Engineer: The target is an acyl carrier protein from Coriobacteriaceae, possibly just one domain of it, and the binder is a nanobody.

Target sequence: MERTEMLEKVAEVAADVLGINQDDITEATTFDDLDADSLDRLQLVTAFEDEFDIEIPEDRLLAISSVGDALDAIEAAQEA

Starting nanobody: EVQLVESGGGLVQAGGSLRLSCVASGITIDSGWLAWYRQPPGNERDWVATIYREIIVYADSVKGRFTVSRDNAKNTLYLQMNSLEPEDTATYYCWDHKHAIWGQGTLVTVSS

Backbone model:
């Protein structure tokens, strides 16, 4: 999957989970910028796992703090 | 038939401890997303803690006092509650995210 296409899907999922508008979500967007608490972040990552049919390793999952981090984790899980 | 059954609630003095159990049947709770919620009398249900794989997150109000654990052999989720306060009085519910099911709840009353 191309990274641009992956970003679109990640942004759609994030908007749905957080109840926000997906228009301004970029790779540089942090989950702090989106006011995501620790439960929100776990909900996001599990939604990403479901959307992309992957399992993100626990240590990588805990390191995700931005949309770009999420994309990196998804790419790595798809290649494993 | 999928069920979650909570137990271990009761009356306890402030500063005391209780351990709640949530026994699952018809599903395996191994590594899945399980949560504890609580509903204080006359209030809405509040999130307490979530476990997913080995990752555990807690609400700020219980952090440091409550501990979640999971026993896969017994298909049981636990909530160890220490340093209980009257504000912890609530019906405690177990939640399974994958199947979107609640347990029946177990009442915890903390008296001063």
């Amino acid at each position: 999957m191309e990274r641009t296409e992956m970003l679109e899907k990640v942004a759609e999922v994030a908007a749905d989970v957080l109840g926000i508008n997906q228009d301004d979500i970029t790779e540089a967007t942090t989950f702090d910028d989106l006011d995501a608490d620790s439960l929100d972040r776990l909900q996001l990552v599990t939604a990403f796992e479901d959307e992309f049919d992957i399992e993100i390793p626990e240590d990588r999952l805990l390191a995700i703090s931005s949309v770009g981090d999420a994309l990196d984790a998804i790419e790595a899980a798809q290649e494993a | 038939e999928v069920q979650l059954v909570e137990s271990g609630g009761g009356l306890v003095q402030a500063g005391g401890s209780l351990r709640l159990s949530c026994v699952a049947s018809g599903i395996t709770i191994d590594s899945g997303w399980l949560a504890w919620y609580r509903q204080p009398p006359g209030n809405e249900r509040d999130w307490v803690a979530t476990i997913y794989r080995e990752i555990i997150v807690y609400a700020d109000s219980v952090k440091g006092r409550f501990t979640v654990s999971r026993d896969n052999a017994k298909n049981t989720l636990y909530l160890q509650m220490n340093s209980l306060e009257p504000e912890d009085t609530a019906t405690y519910y177990c939640w399974d995210h994958k199947h979107a099911i609640w347990g029946q709840g177990t009442l915890v009353t903390v008296s001063s």

Where is the site?

Analyst: It is mostly helical, spanning the target's Asp37 to Leu62, and mixes leucines with acidic residues. Numbering runs sequentially along each chain, not by an antibody scheme. All structures here are computed, and every binding outcome is a prediction drawn from them, not a measurement.

Engineer: The first variant pairs R53P with V57A in CDR2. The binder's Arg53 forms salt bridges with the target's Glu49 and Glu55 and hydrogen-bonds to its Ile56 backbone, while Val57 rests on the target's Ser38. Is it true that these swaps would leave binding unaffected?

Analyst: No, predicted binding drops sharply, and no reliable pose emerges. Proline cannot supply arginine's charge and may distort the loop, though the smaller alanine could share the blame.

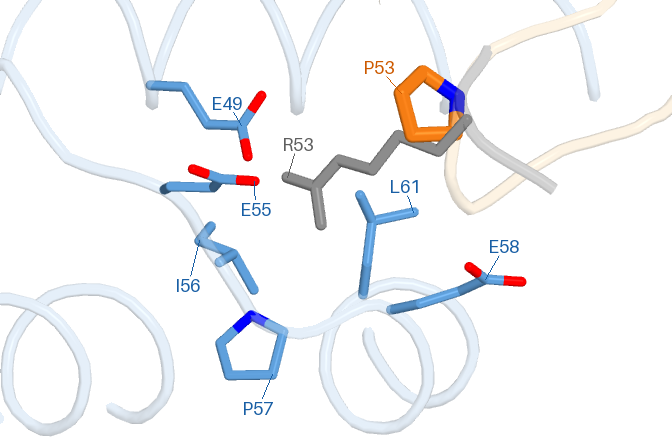
R53P laid onto the earlier pose near the target's Glu49, Glu55 and Ile56, with old side chains gray, new ones orange and target residues blue. Dashes in these pictures mark polar contacts in a single prediction; only those that persist from model to model count as bonds in the text.

Engineer: The binder's Glu54 grazes the target's Glu58, and Ile55 lies against its Glu58, Leu61 and Leu62. Would an E54S and I55V variant outcompete the incumbent, still our starting design?

Analyst: Plausibly not; they look evenly matched in the predictions, so the incumbent stays. Ser54 hydrogen-bonds to Glu58, while Val55 keeps only Leu62. A polar gain may offset lost packing.

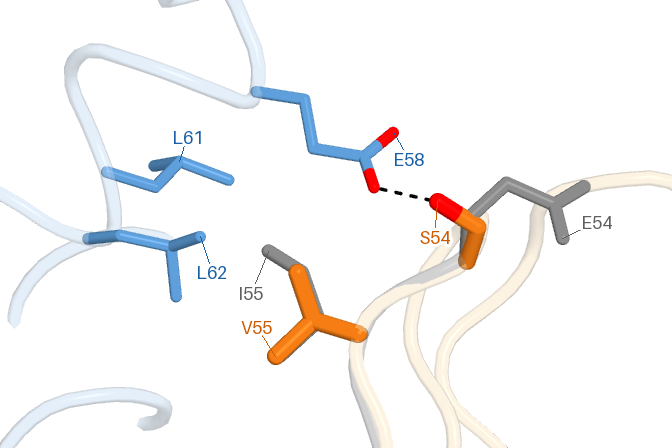
E54S and I55V beside the target's Glu58, Leu61 and Leu62.

Engineer: Could T50S with I55P cost the binder some grip? Its Thr50 touches the target's Leu42, and Ile55 covers Glu58, Leu61 and Leu62.

Analyst: Yes, the modelled grip loosens greatly, leaving no trustworthy pose. Both swaps trim nonpolar surface, and proline constrains the backbone, but their effects cannot be separated.

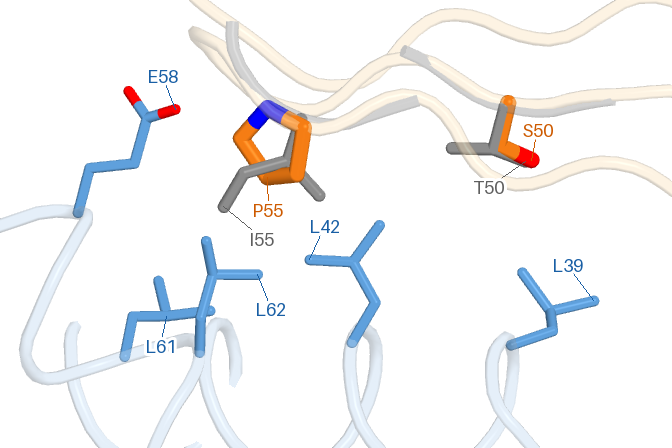
T50S and I55P laid onto the earlier pose near the target's Leu42, Leu61 and Leu62.

Engineer: T50F and R53Y put rings where the binder meets the target's Leu42 and its Glu49 and Glu55 pair. Would binding be unaffected?

Analyst: No, it is expected to fall steeply, with no dependable placement. Tyrosine cannot form the salt bridges, and phenylalanine may crowd position 50.

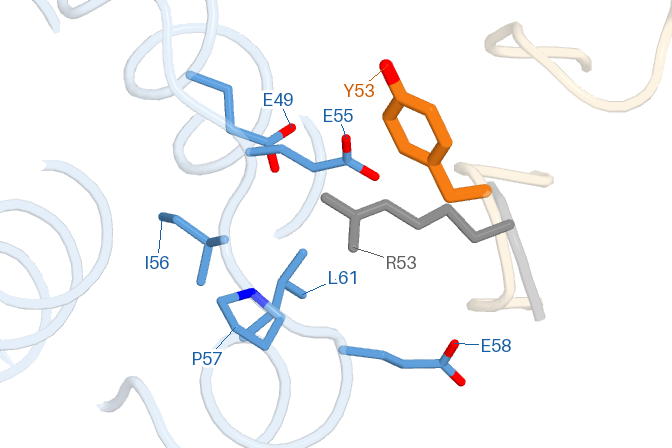
R53Y laid onto the earlier pose near the target's Glu49, Glu55 and Ile56.

Engineer: Next come E54N, at the binder residue brushing the target's Glu58, and H97R in CDR3, where histidine has no lasting contact. Would this variant beat the incumbent?

Analyst: Yes, by a wide predicted margin, and it becomes the incumbent. Asn54 packs against Glu58 and hydrogen-bonds to it, while Arg97 forms a salt bridge with the target's Asp50. The binder's Ile55 and Val57 also reach the target's Leu42 and Leu39, respectively. Removing a negative charge and adding a positive one probably suits this acidic surface.

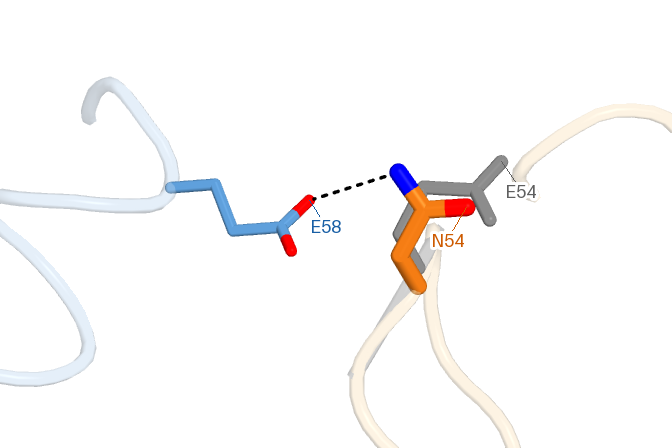
E54N beside the target's Glu58.

Engineer: Could R53Q alone loosen the grip? The binder's Arg53 currently pairs with the target's Glu49, leans on Glu55 and bonds to the Ile56 backbone.

Analyst: Yes, the computed grip weakens drastically, and the pose becomes uncertain. Glutamine can still donate hydrogen bonds but is shorter and neutral, so arginine's reach and charge probably matter.

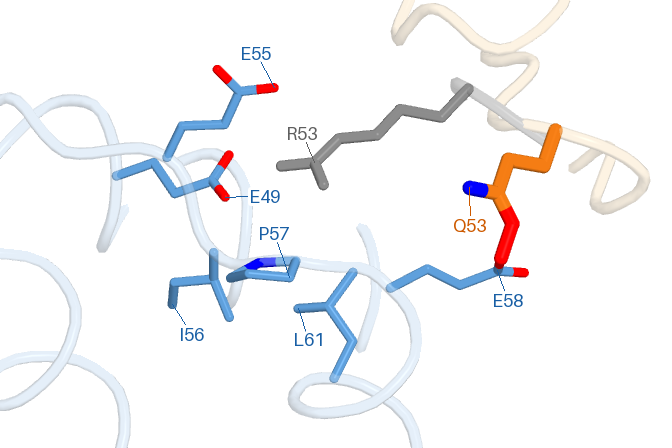
R53Q near the target's Glu49, Glu55 and Ile56.

Engineer: R97N replaces the binder arginine paired with the target's Asp50. Is it true that binding would stay the same?

Analyst: No, predicted binding drops. Asn97 finds no stable partner, Asn54 loses a hydrogen bond and its packing with the target's Glu58, and Ile55 leaves Leu42. This suggests Arg97 contributes in its own right, perhaps also steadying the pose.

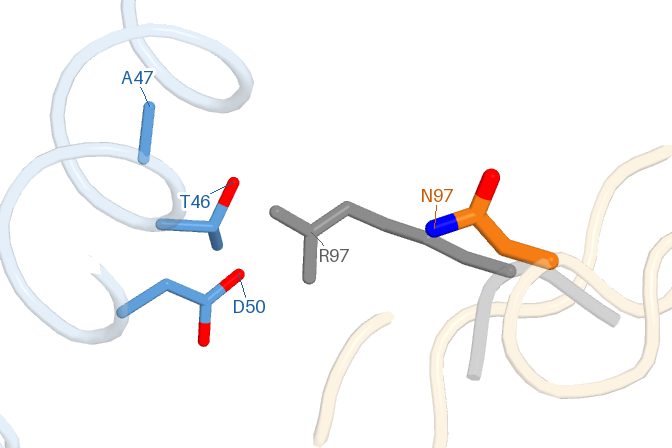
R97N near the target's Thr46, Ala47 and Asp50.

Engineer: In CDR1, the binder's Trp33 now spans the target's Leu39, Leu42, Gln43 and Thr46, while Val57 in CDR2 meets Ser38 and Leu39. Would W33F with V57I outcompete the incumbent?

Analyst: Yes, the models favor it, and both swaps carry forward. Phe33 keeps Leu42 and Thr46, and Ile57 adds Leu42. The binder's Arg97 settles against Thr46, though Asn54 stops packing against Glu58. A smaller ring and a larger aliphatic side chain may fit better around Leu42, but neither can claim the gain alone.

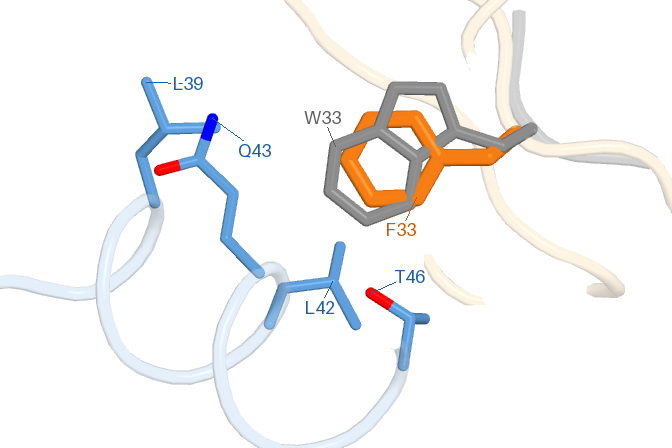
W33F beside the target's Leu39, Leu42, Gln43 and Thr46.

Engineer: Could T50G with I57Y cost some grip? The binder's Thr50 now only skims the target's Leu39 and Leu42, while Ile57 presses on both and on Ser38.

Analyst: Yes, a great deal in the prediction, which yields no convincing pose. Tyrosine may be too bulky there, or glycine may leave the strand too flexible.

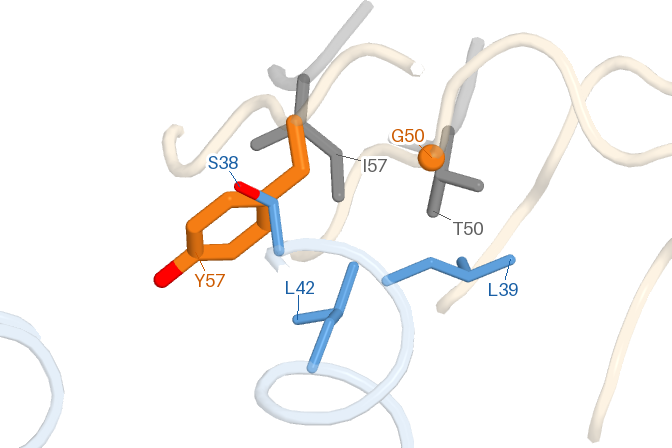
T50G and I57Y near the target's Ser38, Leu39 and Leu42.

Engineer: The binder's Tyr52 lies on the target's Leu42 and Thr46 and hydrogen-bonds to Glu49, and Ile57 covers Ser38, Leu39 and Leu42. Would Y52I with I57N leave binding unchanged?

Analyst: No, modelled binding falls heavily, without a settled pose. Position 52 loses its ring and hydroxyl while position 57 turns polar beside leucines; either could be responsible.

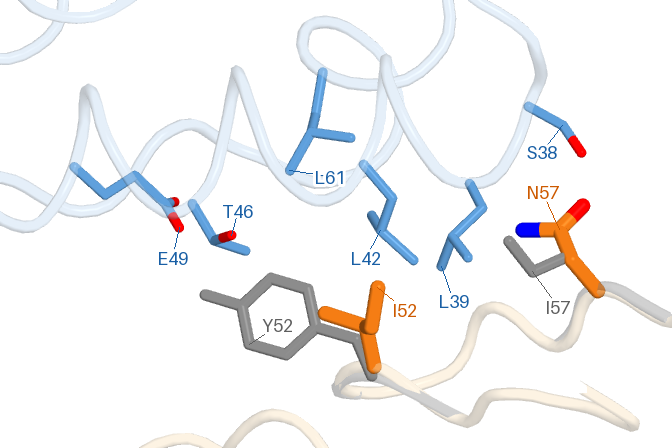
Y52I and I57N laid onto the earlier pose near the target's Leu39, Leu42, Thr46 and Glu49.

Engineer: T50A shrinks the binder threonine that skims the target's Leu39 and Leu42. Would that variant outcompete the incumbent?

Analyst: Yes, it is predicted to win, and it takes over. Ala50 touches those leucines just as lightly, but Phe33 regains the target's Leu39 and Gln43, and framework Trp47 hydrogen-bonds to its Asp37. Alanine may give its neighbors room to settle. Serine and glycine are small too, but came with other swaps, so size alone is not established as the reason.

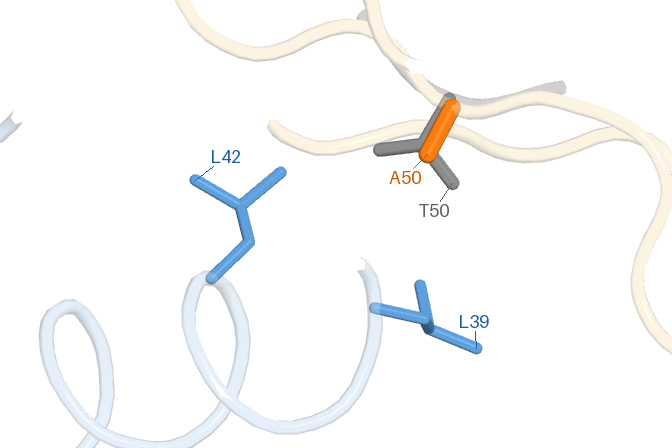
T50A beside the target's Leu39 and Leu42.

Engineer: S31N in CDR1 and H99N in CDR3 change binder residues with no persistent target contact. Could they loosen the grip?

Analyst: No, the expected grip stays about as before, and the incumbent remains. Neither asparagine engages the target, which probably explains the indifference.

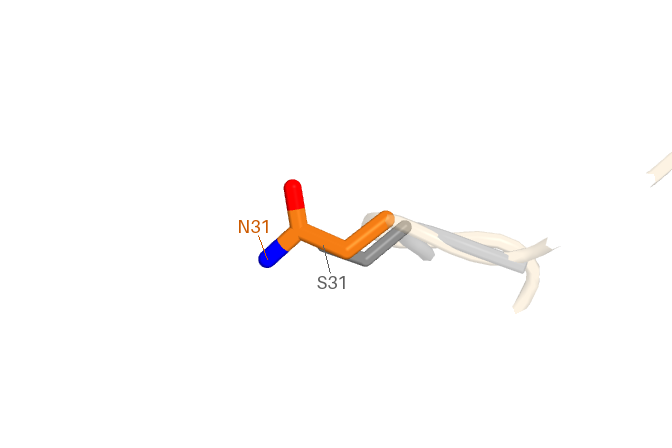
S31N, with no target residue close enough to draw.

Engineer: The binder's Tyr52 now packs against the target's Leu42, Thr46, Glu49 and Leu61, still bonding to Glu49, and Ile55 meets Glu58, Leu61 and Leu62. Would Y52R with I55L leave binding unaffected?

Analyst: No, predicted binding drops a long way. Arg52 keeps Leu42 and Leu61, forms a salt bridge with Glu49, and hydrogen-bonds to Thr46 and the target's Ile56 backbone. Leu55 keeps only Leu62, and Arg97 loses a hydrogen bond to Thr46. The new polar contacts apparently cannot make up for altered packing, though the contacts do not fully explain so large a loss.

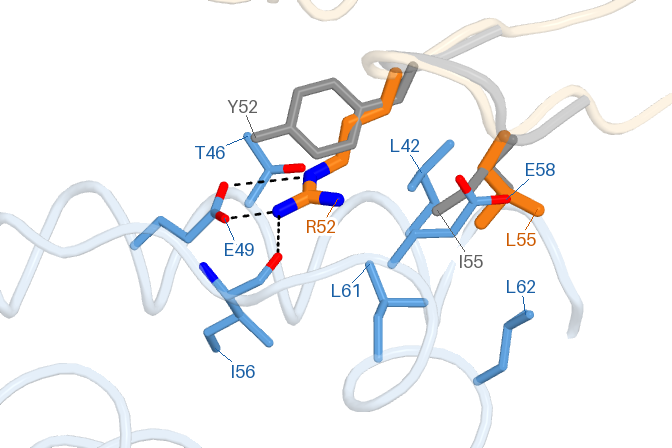
Y52R and I55L near the target's Leu42, Thr46, Glu49, Leu61 and Leu62.

Engineer: Y52F removes the binder hydroxyl bonded to the target's Glu49, and R53K replaces the arginine holding its Glu49, Glu55 and Ile56 backbone. Would this variant beat the incumbent?

Analyst: No, it is predicted to lose badly. Phe52 adds the target's Val45 but gives up Leu61 and the Glu49 hydrogen bond. Lys53 keeps the Glu49 salt bridge and touches Leu61, yet loses Glu55 and Ile56. Other contacts shift too, including loss of the bond from the binder's Trp47 to Asp37. Keeping a ring and a charge seems insufficient to preserve this polar network.

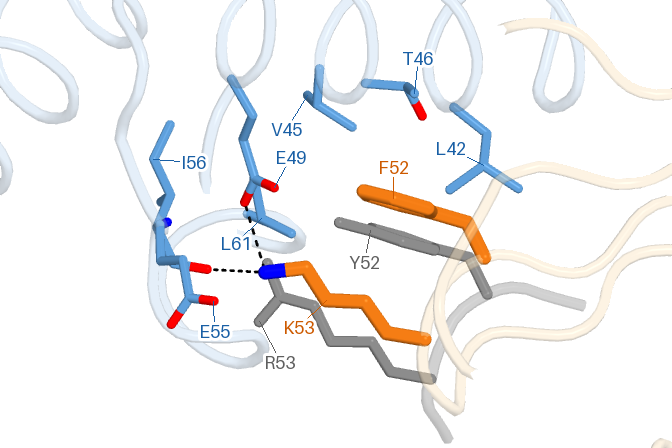
Y52F and R53K near the target's Val45, Glu49, Glu55 and Ile56.

Engineer: The binder's Arg97 packs against and hydrogen-bonds to the target's Thr46, besides pairing with Asp50. Could R97G cost some grip?

Analyst: Yes, the computed grip loosens, and the incumbent stays. Gly97 makes no steady contact. The binder's Lys98 takes over Asp50, while its Trp95 and Ile55 reach the target's Gln43 and Leu42, but these apparently do not replace arginine's contribution.

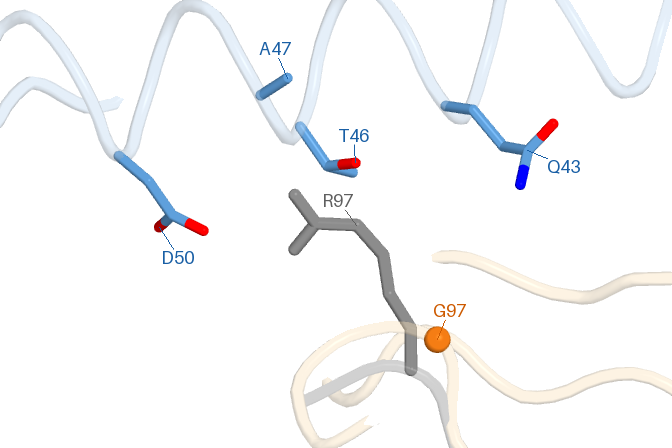
R97G near the target's Thr46 and Asp50.

Engineer: Is it true that S31N alone, at a binder serine with no regular target contact, would leave binding unaffected?

Analyst: Yes, it is essentially unaffected in the predictions, and the swap is not kept. Asn31 also stays clear of the target, so the position probably lies outside the interface.

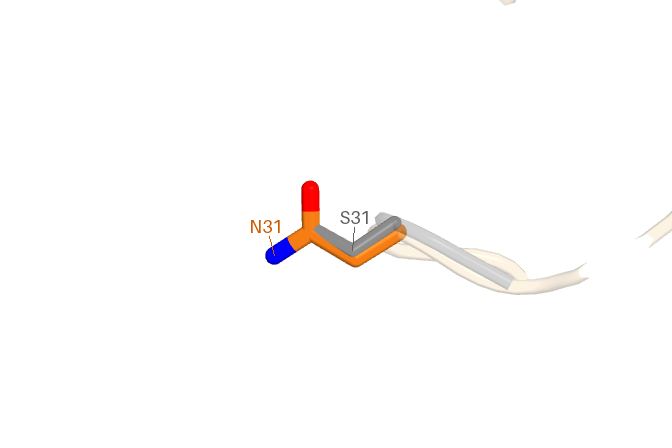
S31N, with no target residue within drawing range.

Engineer: Which design comes out best overall?

Analyst: The one carrying W33F, T50A, E54N, V57I and H97R. Its modelled interface is confident, and its predicted binding is far better than the starting design's.

Final nanobody: EVQLVESGGGLVQAGGSLRLSCVASGITIDSGFLAWYRQPPGNERDWVAAIYRNIIIYADSVKGRFTVSRDNAKNTLYLQMNSLEPEDTATYYCWDRKHAIWGQGTLVTVSS

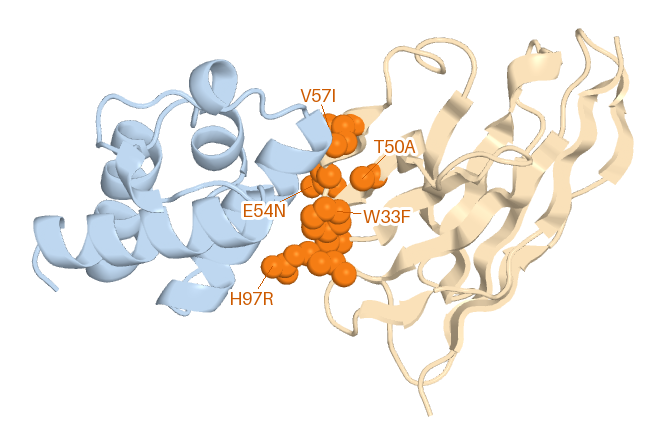
The final complex, with the target pale blue, the binder pale orange and side chains that differ from the start as orange spheres.

Engineer: What does this target want from a binder?

Analyst: The predictions favor nonpolar packing on its leucines, bordered by partners for its acids. The binder's Phe33, Trp47 and Ile57 cover the patch around the target's Leu39 and Leu42, with a small alanine at binder position 50, while Ile55 covers Leu61 and Leu62. Tyr52 offers a ring for packing and a hydroxyl for the target's Glu49. Single swaps most clearly support two arginines: Arg53 for the target's Glu49, Glu55 and Ile56 backbone, and Arg97 for its Thr46 and Asp50. Neutral Asn54 appears to suit the target's Glu58.

The models argue against replacing either arginine. With less certainty, because those swaps come in pairs, they also disfavor replacing Tyr52, putting proline in CDR2, adding rings at binder positions 50 or 57, or making position 57 polar. Asparagine at binder position 31 or 99 offers no predicted gain.